The target is a putative restriction endonuclease domain-containing protein from Cyanophyceae.

Target sequence: MTTTPILPLSLDDFLRKPNIDESPAWEYTNGEIIQKPMPQGQHSKLQYKLWETINEVAQTANIAYSLPELRCNFGNRSIVPDVSVFYWERIPVTEAGDIANQFNSFPDWTIEIISPNQKSTKVIDNILHCLEHGSQLSWLIDPDEKSIFVFQTQQTPRVYKADLSNNETPQETLPILDKIELDLTANKIFSWLQMKAK

Starting minibinder sequence: SEDAIIDKALEILRALMKMFGGDLSDDEMASLRRKLKKMVANGSDEPDPGDEVTELERLELSIAYRLVKMIEEDLQ

This is the structural model for those sequences.
Amino acid sequence: MTTTPILPLSLDDFLRKPNIDESPAWEYTNGEIIQKPMPQGQHSKLQYKLWETINEVAQTANIAYSLPELRCNFGNRSIVPDVSVFYWERIPVTEAGDIANQFNSFPDWTIEIISPNQKSTKVIDNILHCLEHGSQLSWLIDPDEKSIFVFQTQQTPRVYKADLSNNETPQETLPILDKIELDLTANKIFSWLQMKAK
Amino acid sequence: SEDAIIDKALEILRALMKMFGGDLSDDEMASLRRKLKKMVANGSDEPDPGDEVTELERLELSIAYRLVKMIEEDLQ
Repeated sequence: MTTTPILPLSLDDFLRKPNIDESPAWEYTNGEIIQKPMPQGQHSKLQYKLWETINEVAQTANIAYSLPELRCNFGNRSIVPDVSVFYWERIPVTEAGDIANQFNSFPDWTIEIISPNQKSTKVIDNILHCLEHGSQLSWLIDPDEKSIFVFQTQQTPRVYKADLSNNETPQETLPILDKIELDLTANKIFSWLQMKAK
Repeated sequence: SEDAIIDKALEILRALMKMFGGDLSDDEMASLRRKLKKMVANGSDEPDPGDEVTELERLELSIAYRLVKMIEEDLQ
């Protein structure tokens, strides 16, 4: 009896697998695959509000476009950020002028939202990979701690925390992708989770 | 200084690991610091061959080393 050694999975082999776009999607990093965590209410609400809010400014001005759950292939990885933002001129288009299905480039800005049961730290590695390959900005959002880590190229990462119990302290605005005129704070973002009527 | 950059990178690493339910003890941080300092001195993103490194430590050191590079670039 003989056994064939299992060879490392290549990116091309991964992309040919039939089920990588299941919900939740699968990602590929350095010969390994990982399934994204299933989103829950807070994750889904923040994800929707973020790409909606970004597009209200960026799309209207033809500066950039934000896309939820988009597969981005670059740098020998296949990742699916919760929100990807591309400058308008970097969005691939078909000959007919429609947005293309395949994005084989890094996003200019990524946003990742931590789910309650997520234990994999591979998302941090993917954020750093994005910055090393041309992304300018990445956010890592923790709804439990009400905090946002911001990573920018050539800058020390910083954390921004909401304090919804004390409105007297001024909130610093979060870094936003260049050219997009949008003012967001951690307090504003996490206030989106509130469902009580005024 | 190199030590200040290393300490800042490890502070950021500790905060990041906590977001995923990992709470690095002071002993674990001291161990990571010693190993990271060797990596920085060698200019290598791989742990020194003389250090025994768990799979988790390898990921942590990889992240920390790349944080060191980001902080170095910020200071230039």

All structures and effects described here are model-based predictions, and none has been tested experimentally.

Is the target predicted to be held more firmly after mutating the binder from F to M at position 20? No, far less firmly. In helix 1, F20 nestles among target I114, Q118, T121, V123, I124 and L140. With methionine, no reliable bound arrangement emerges, suggesting that this largely nonpolar pocket needs the broad, rigid ring. The starting design remains the parent, on which each round builds until a variant betters it.

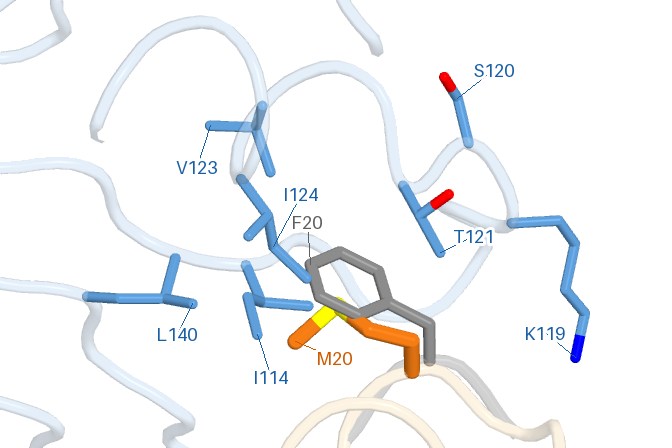
F to M at position 20 is overlaid on the parent's pose, with the old side chain gray, the new one orange, and target residues including I114, V123, I124 and L140 blue. In every panel, a dashed line is a polar contact in that particular model; the discussion ignores those that don't recur across predictions.

Suppose D to Y at position 74 were present. Would predicted binding be poorer? Yes, poorer. D74, in helix 3, hydrogen-bonds to target T156 and, backbone to backbone, to Q154. Tyrosine rests against target Q154 and Q155 without those bonds, and binder L67, I71 and E73 also lose contacts. A small hydrogen-bond acceptor seems to suit this target loop.

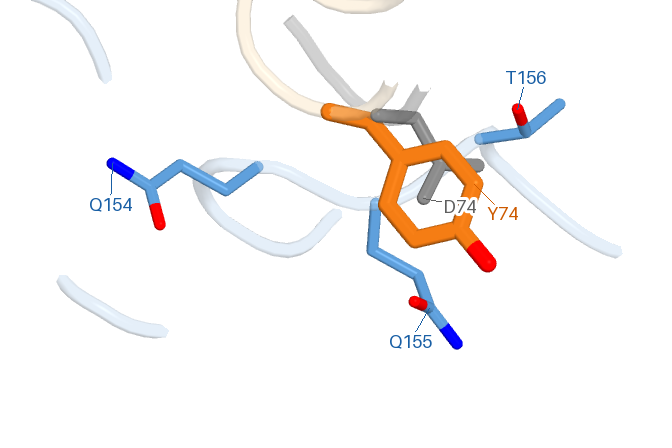
D to Y at position 74 is shown with target Q154, Q155 and T156.

Is modelled binding preserved with M to S at position 70? No, it is greatly reduced. M70, in helix 3, lies against target P157, and the serine variant cannot be placed with confidence. Serine is probably too short and polar to cover the proline ring.

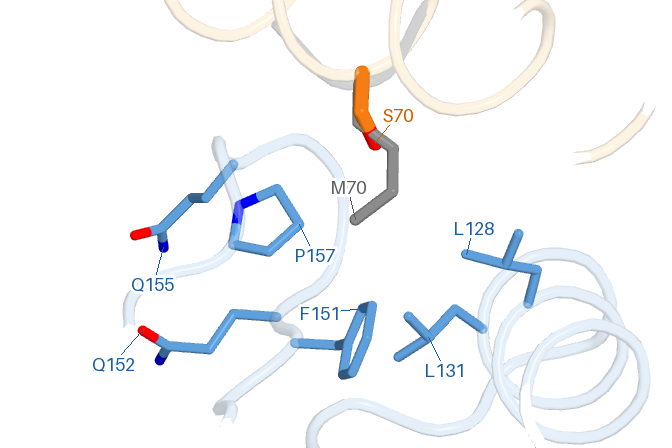
M to S at position 70 appears near target L128, F151 and P157.

What is the predicted effect on binding of R to I at position 66? Negative, and strongly so. From helix 3, R66 forms salt bridges with target D125 and E132, hydrogen-bonds to the D125 backbone and leans on L128. Isoleucine yields no convincing complex, plausibly because it lacks both the charge and the reach.

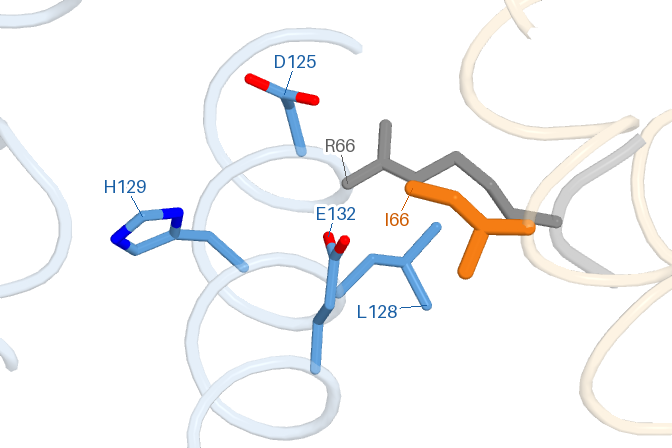
R to I at position 66 is shown with target D125, L128, H129 and E132.

Is E to H at position 73 tolerated without loss of computed affinity? No, some is lost. Both side chains sit against target Q154 from helix 3, so the contacts do not explain the decline.

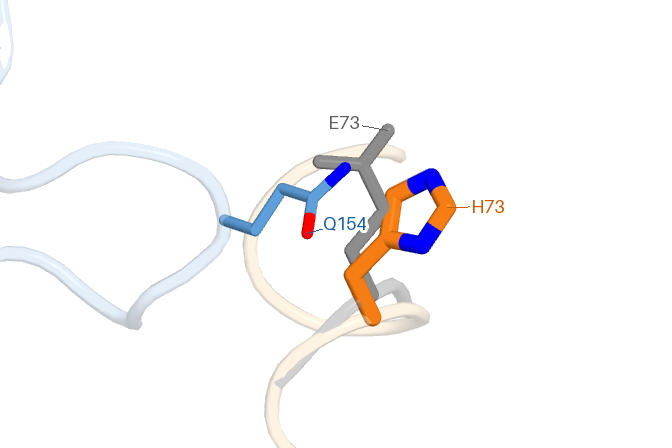
E to H at position 73 appears beside target Q154.

Plainly, does L to Y at position 16 help or harm predicted binding? It harms it badly. L16, in helix 1, fits against target I124, F149 and F151, whereas the tyrosine variant finds no dependable fit. This hydrophobic patch may have no room for a larger ring with a polar tip.

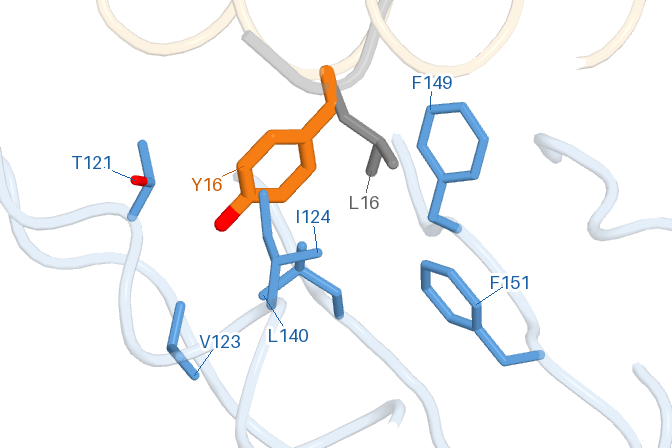
L to Y at position 16 is overlaid on the parent's pose near target I124, F149 and F151.

Does F to Y at position 20 leave the target more firmly bound in the model? No, much less firmly. Y20 keeps target I114, Q118, V123 and L140, but trades T121 and I124 for S120. Binder L59 gains contacts with target T121, K122 and D125, while binder D74 loses its backbone bond to target Q154. The added hydroxyl may sit poorly in the pocket and shift the binder.

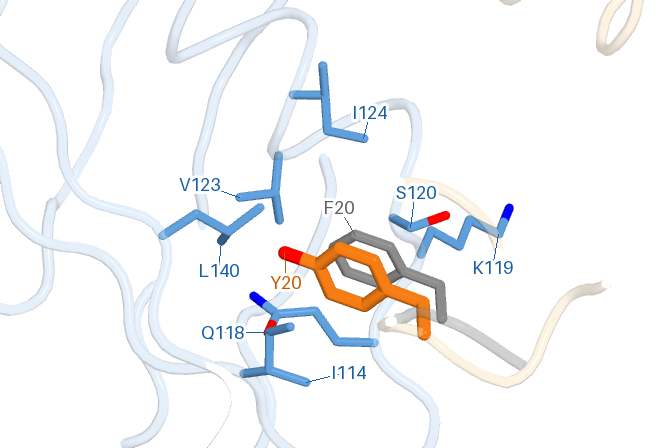
F to Y at position 20 is shown among target I114, Q118, S120, V123 and L140.

Suppose the binder carried R to M at position 66. Would it be expected to bind more poorly? Yes, far more poorly. Methionine is long and flexible, but cannot form arginine's salt bridges to target D125 and E132, and the variant's placement is uncertain. Length without charge appears insufficient.

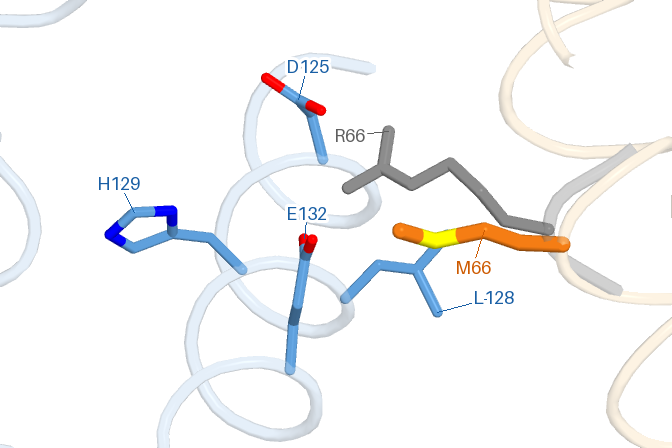
R to M at position 66 appears with target D125, L128, H129 and E132.

Is predicted binding preserved with K to R at position 8? No, it is reduced. Either side chain, on helix 1, is positive and only grazes target T156, leaving no evident reason for the drop.

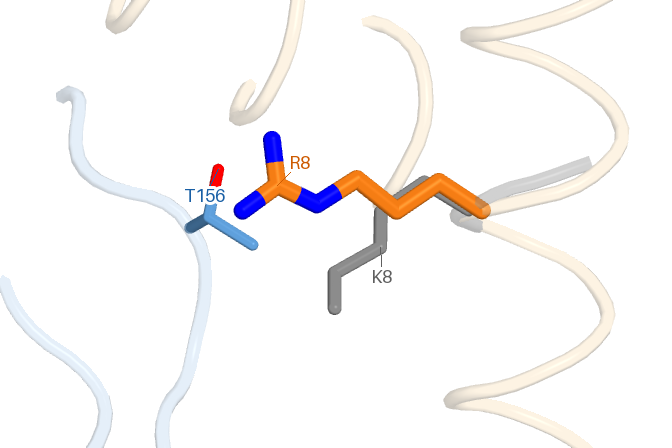
K to R at position 8 is shown near target T156.

What, is the computed effect on binding of R to Y at position 66? Negative, by a wide margin. No trustworthy complex is found. A third uncharged replacement faring this way supports the idea that pairing with target D125 and E132 matters more than covering L128.

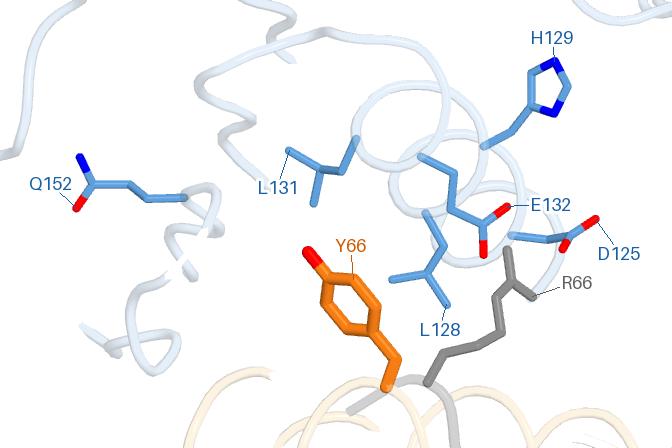
R to Y at position 66 appears with target D125, L128, L131 and E132.

Is I to R at position 12 tolerated without loss of predicted affinity? No, the loss is large. I12, in helix 1, touches target F149 and P157, and with arginine the model cannot settle on a binding mode. Burying a charge against those nonpolar rings is probably costly.

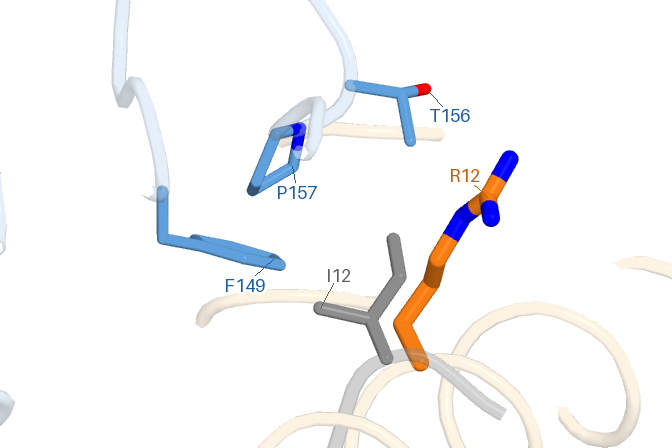
I to R at position 12 is shown with target F149, T156 and P157.

Put simply, does I to L at position 63 help or harm modelled binding? It harms it severely. I63, in helix 3, meets target I124 and L128, while the leucine variant has no well-defined position on the target. The two side chains match in size and are similarly greasy, so the location of the branch may be what counts.

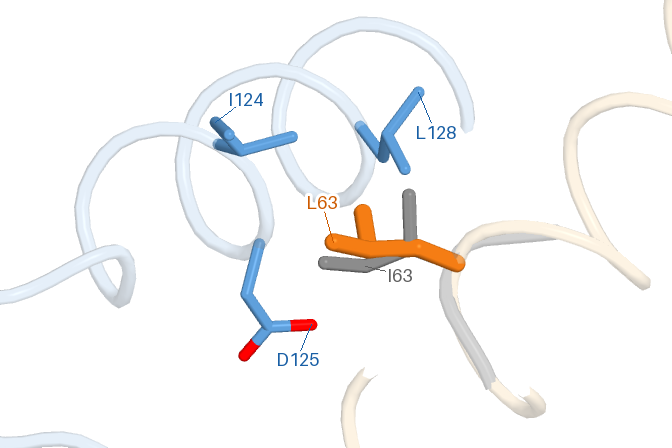
I to L at position 63 is overlaid on the parent's pose beside target I124, D125 and L128.

Is a firmer hold on the target expected from L to S at position 16? No, a weaker one. Serine still meets target I124 and F149 but misses F151. Binder F20 loses target T121 and I124, and binder D74 loses its backbone bond to target Q154. New contacts from binder L59 and I63 apparently cannot make up for the thinner hydrophobic packing.

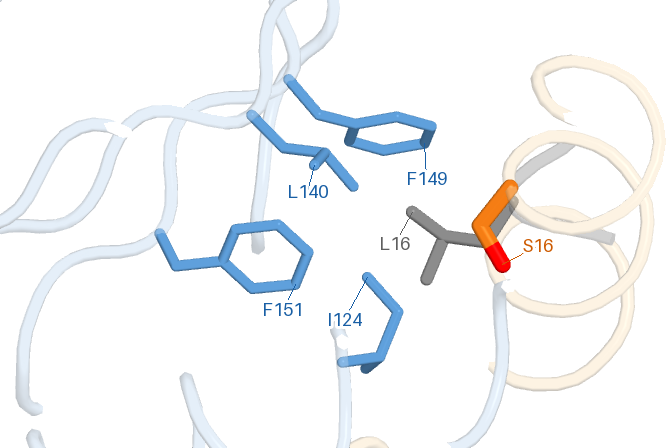
L to S at position 16 appears with target I124, L140, F149 and F151.

Suppose E to F at position 73 were present. Would predicted binding be poorer? No, far better. Like glutamate, F73 lies against target Q154. Binder F20 gains target K119 and binder L59 gains target D125, though binder D74 gives up its backbone bond to target Q154. A nonpolar ring may cover the glutamine better than the more polar glutamate or histidine, but the contacts hardly explain so large a gain. This variant becomes the parent.

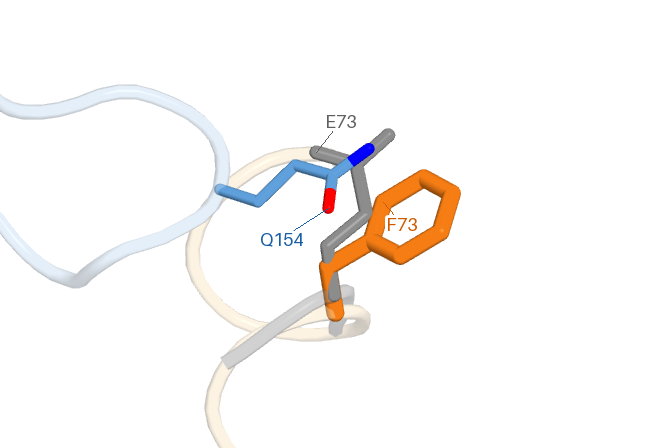
E to F at position 73 is shown beside target Q154.

Is computed binding preserved when this parent takes G to D at position 22? It is preserved and improved. G22, in a binder loop, has no lasting contact with the target, whereas D22 hydrogen-bonds to target S120, a likely source of the gain. Binder I12 also picks up packing against target P157 relative to the parent, and binder F20 loses target K119. The new parent carries both D22 and F73.

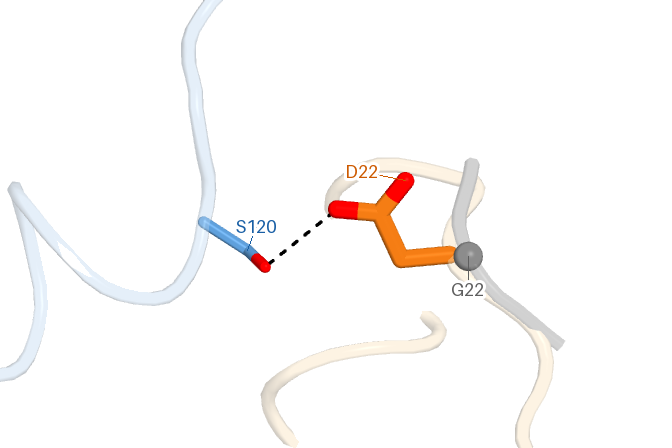
G to D at position 22 appears beside target S120.

What is the modelled effect on binding of L to I at position 16? Neutral. Isoleucine reaches the same target residues, I124, F149 and F151, suggesting that either medium-sized hydrophobic side chain serves. Binder M17 gains target S120, while binder M19 and F20 lose target L140 and I124, respectively. The parent keeps L16.

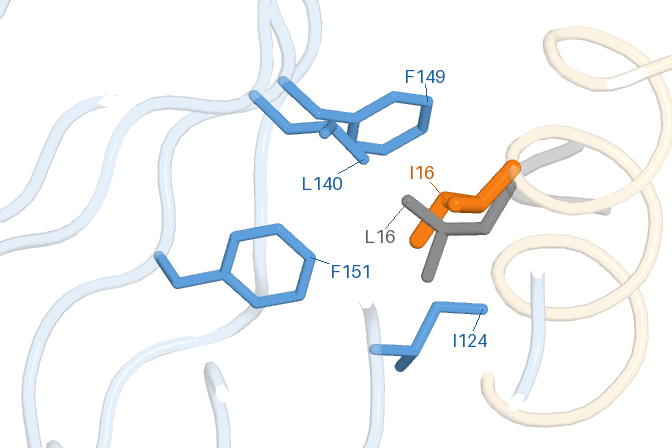
L to I at position 16 is shown with target I124, L140, F149 and F151.

Is L to E at position 56 tolerated without loss of predicted affinity? Yes, it stays about the same. L56, in helix 3, only brushes target T121, and glutamate makes no persistent contact, so there seems little to lose or gain. The mutation is not carried forward.

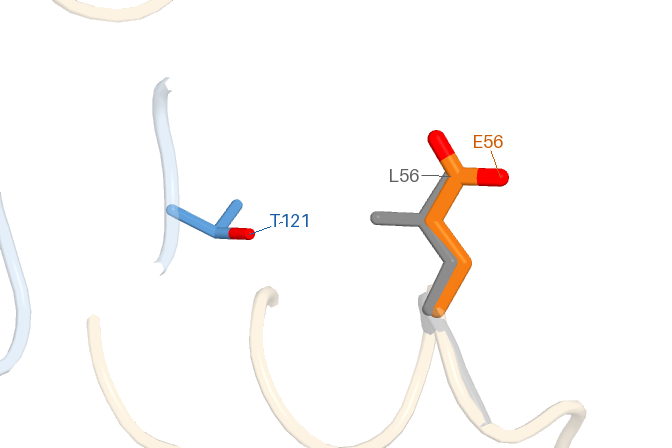
L to E at position 56 appears near target T121.

The best design combines E to F at position 73 with G to D at position 22. It is predicted to bind far better than the start, with a confidently modelled interface.

Final sequence: SEDAIIDKALEILRALMKMFGDDLSDDEMASLRRKLKKMVANGSDEPDPGDEVTELERLELSIAYRLVKMIEFDLQ

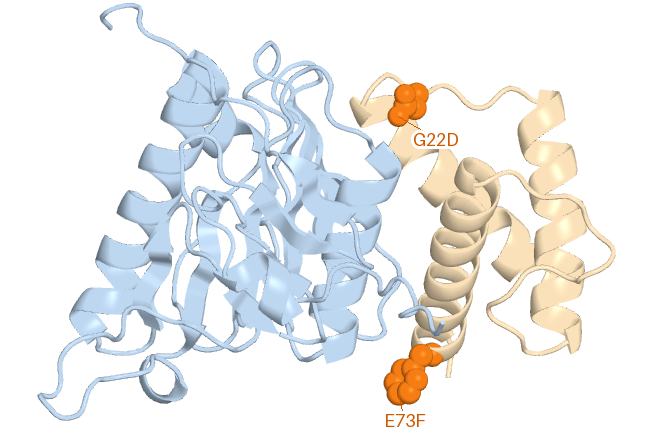
The final complex shows the target in pale blue and the binder in pale orange, with the changed side chains, D22 and F73, as orange spheres.

The predictions favor a binder that lays closely fitted hydrophobic side chains from helices 1 and 3 against this target. On helix 1, that means phenylalanine at 20 for the pocket around target I114, V123 and L140, leucine or isoleucine at 16 for target I124, F149 and F151, and isoleucine at 12 for target F149 and P157. On helix 3, it means isoleucine at 63 for target I124 and L128, methionine at 70 for target P157, and phenylalanine at 73 for target Q154.

Around that core, they favor arginine at 66 to pair with target D125 and E132, and aspartates at 74 and 22 to hydrogen-bond with target T156 and S120, respectively. At the rim, binder position 56 accepts leucine or glutamate, while position 8 does better with lysine than arginine.

They argue against removing the charge at 66, introducing one at 12, shrinking 16 or 70 to serine, placing histidine at 73, or putting tyrosine at 16, 20 or 74. Even mild-looking swaps, such as methionine at 20 or leucine at 63, are predicted to cost much of the binding, so these sites appear to need a particular shape as well as a nonpolar surface.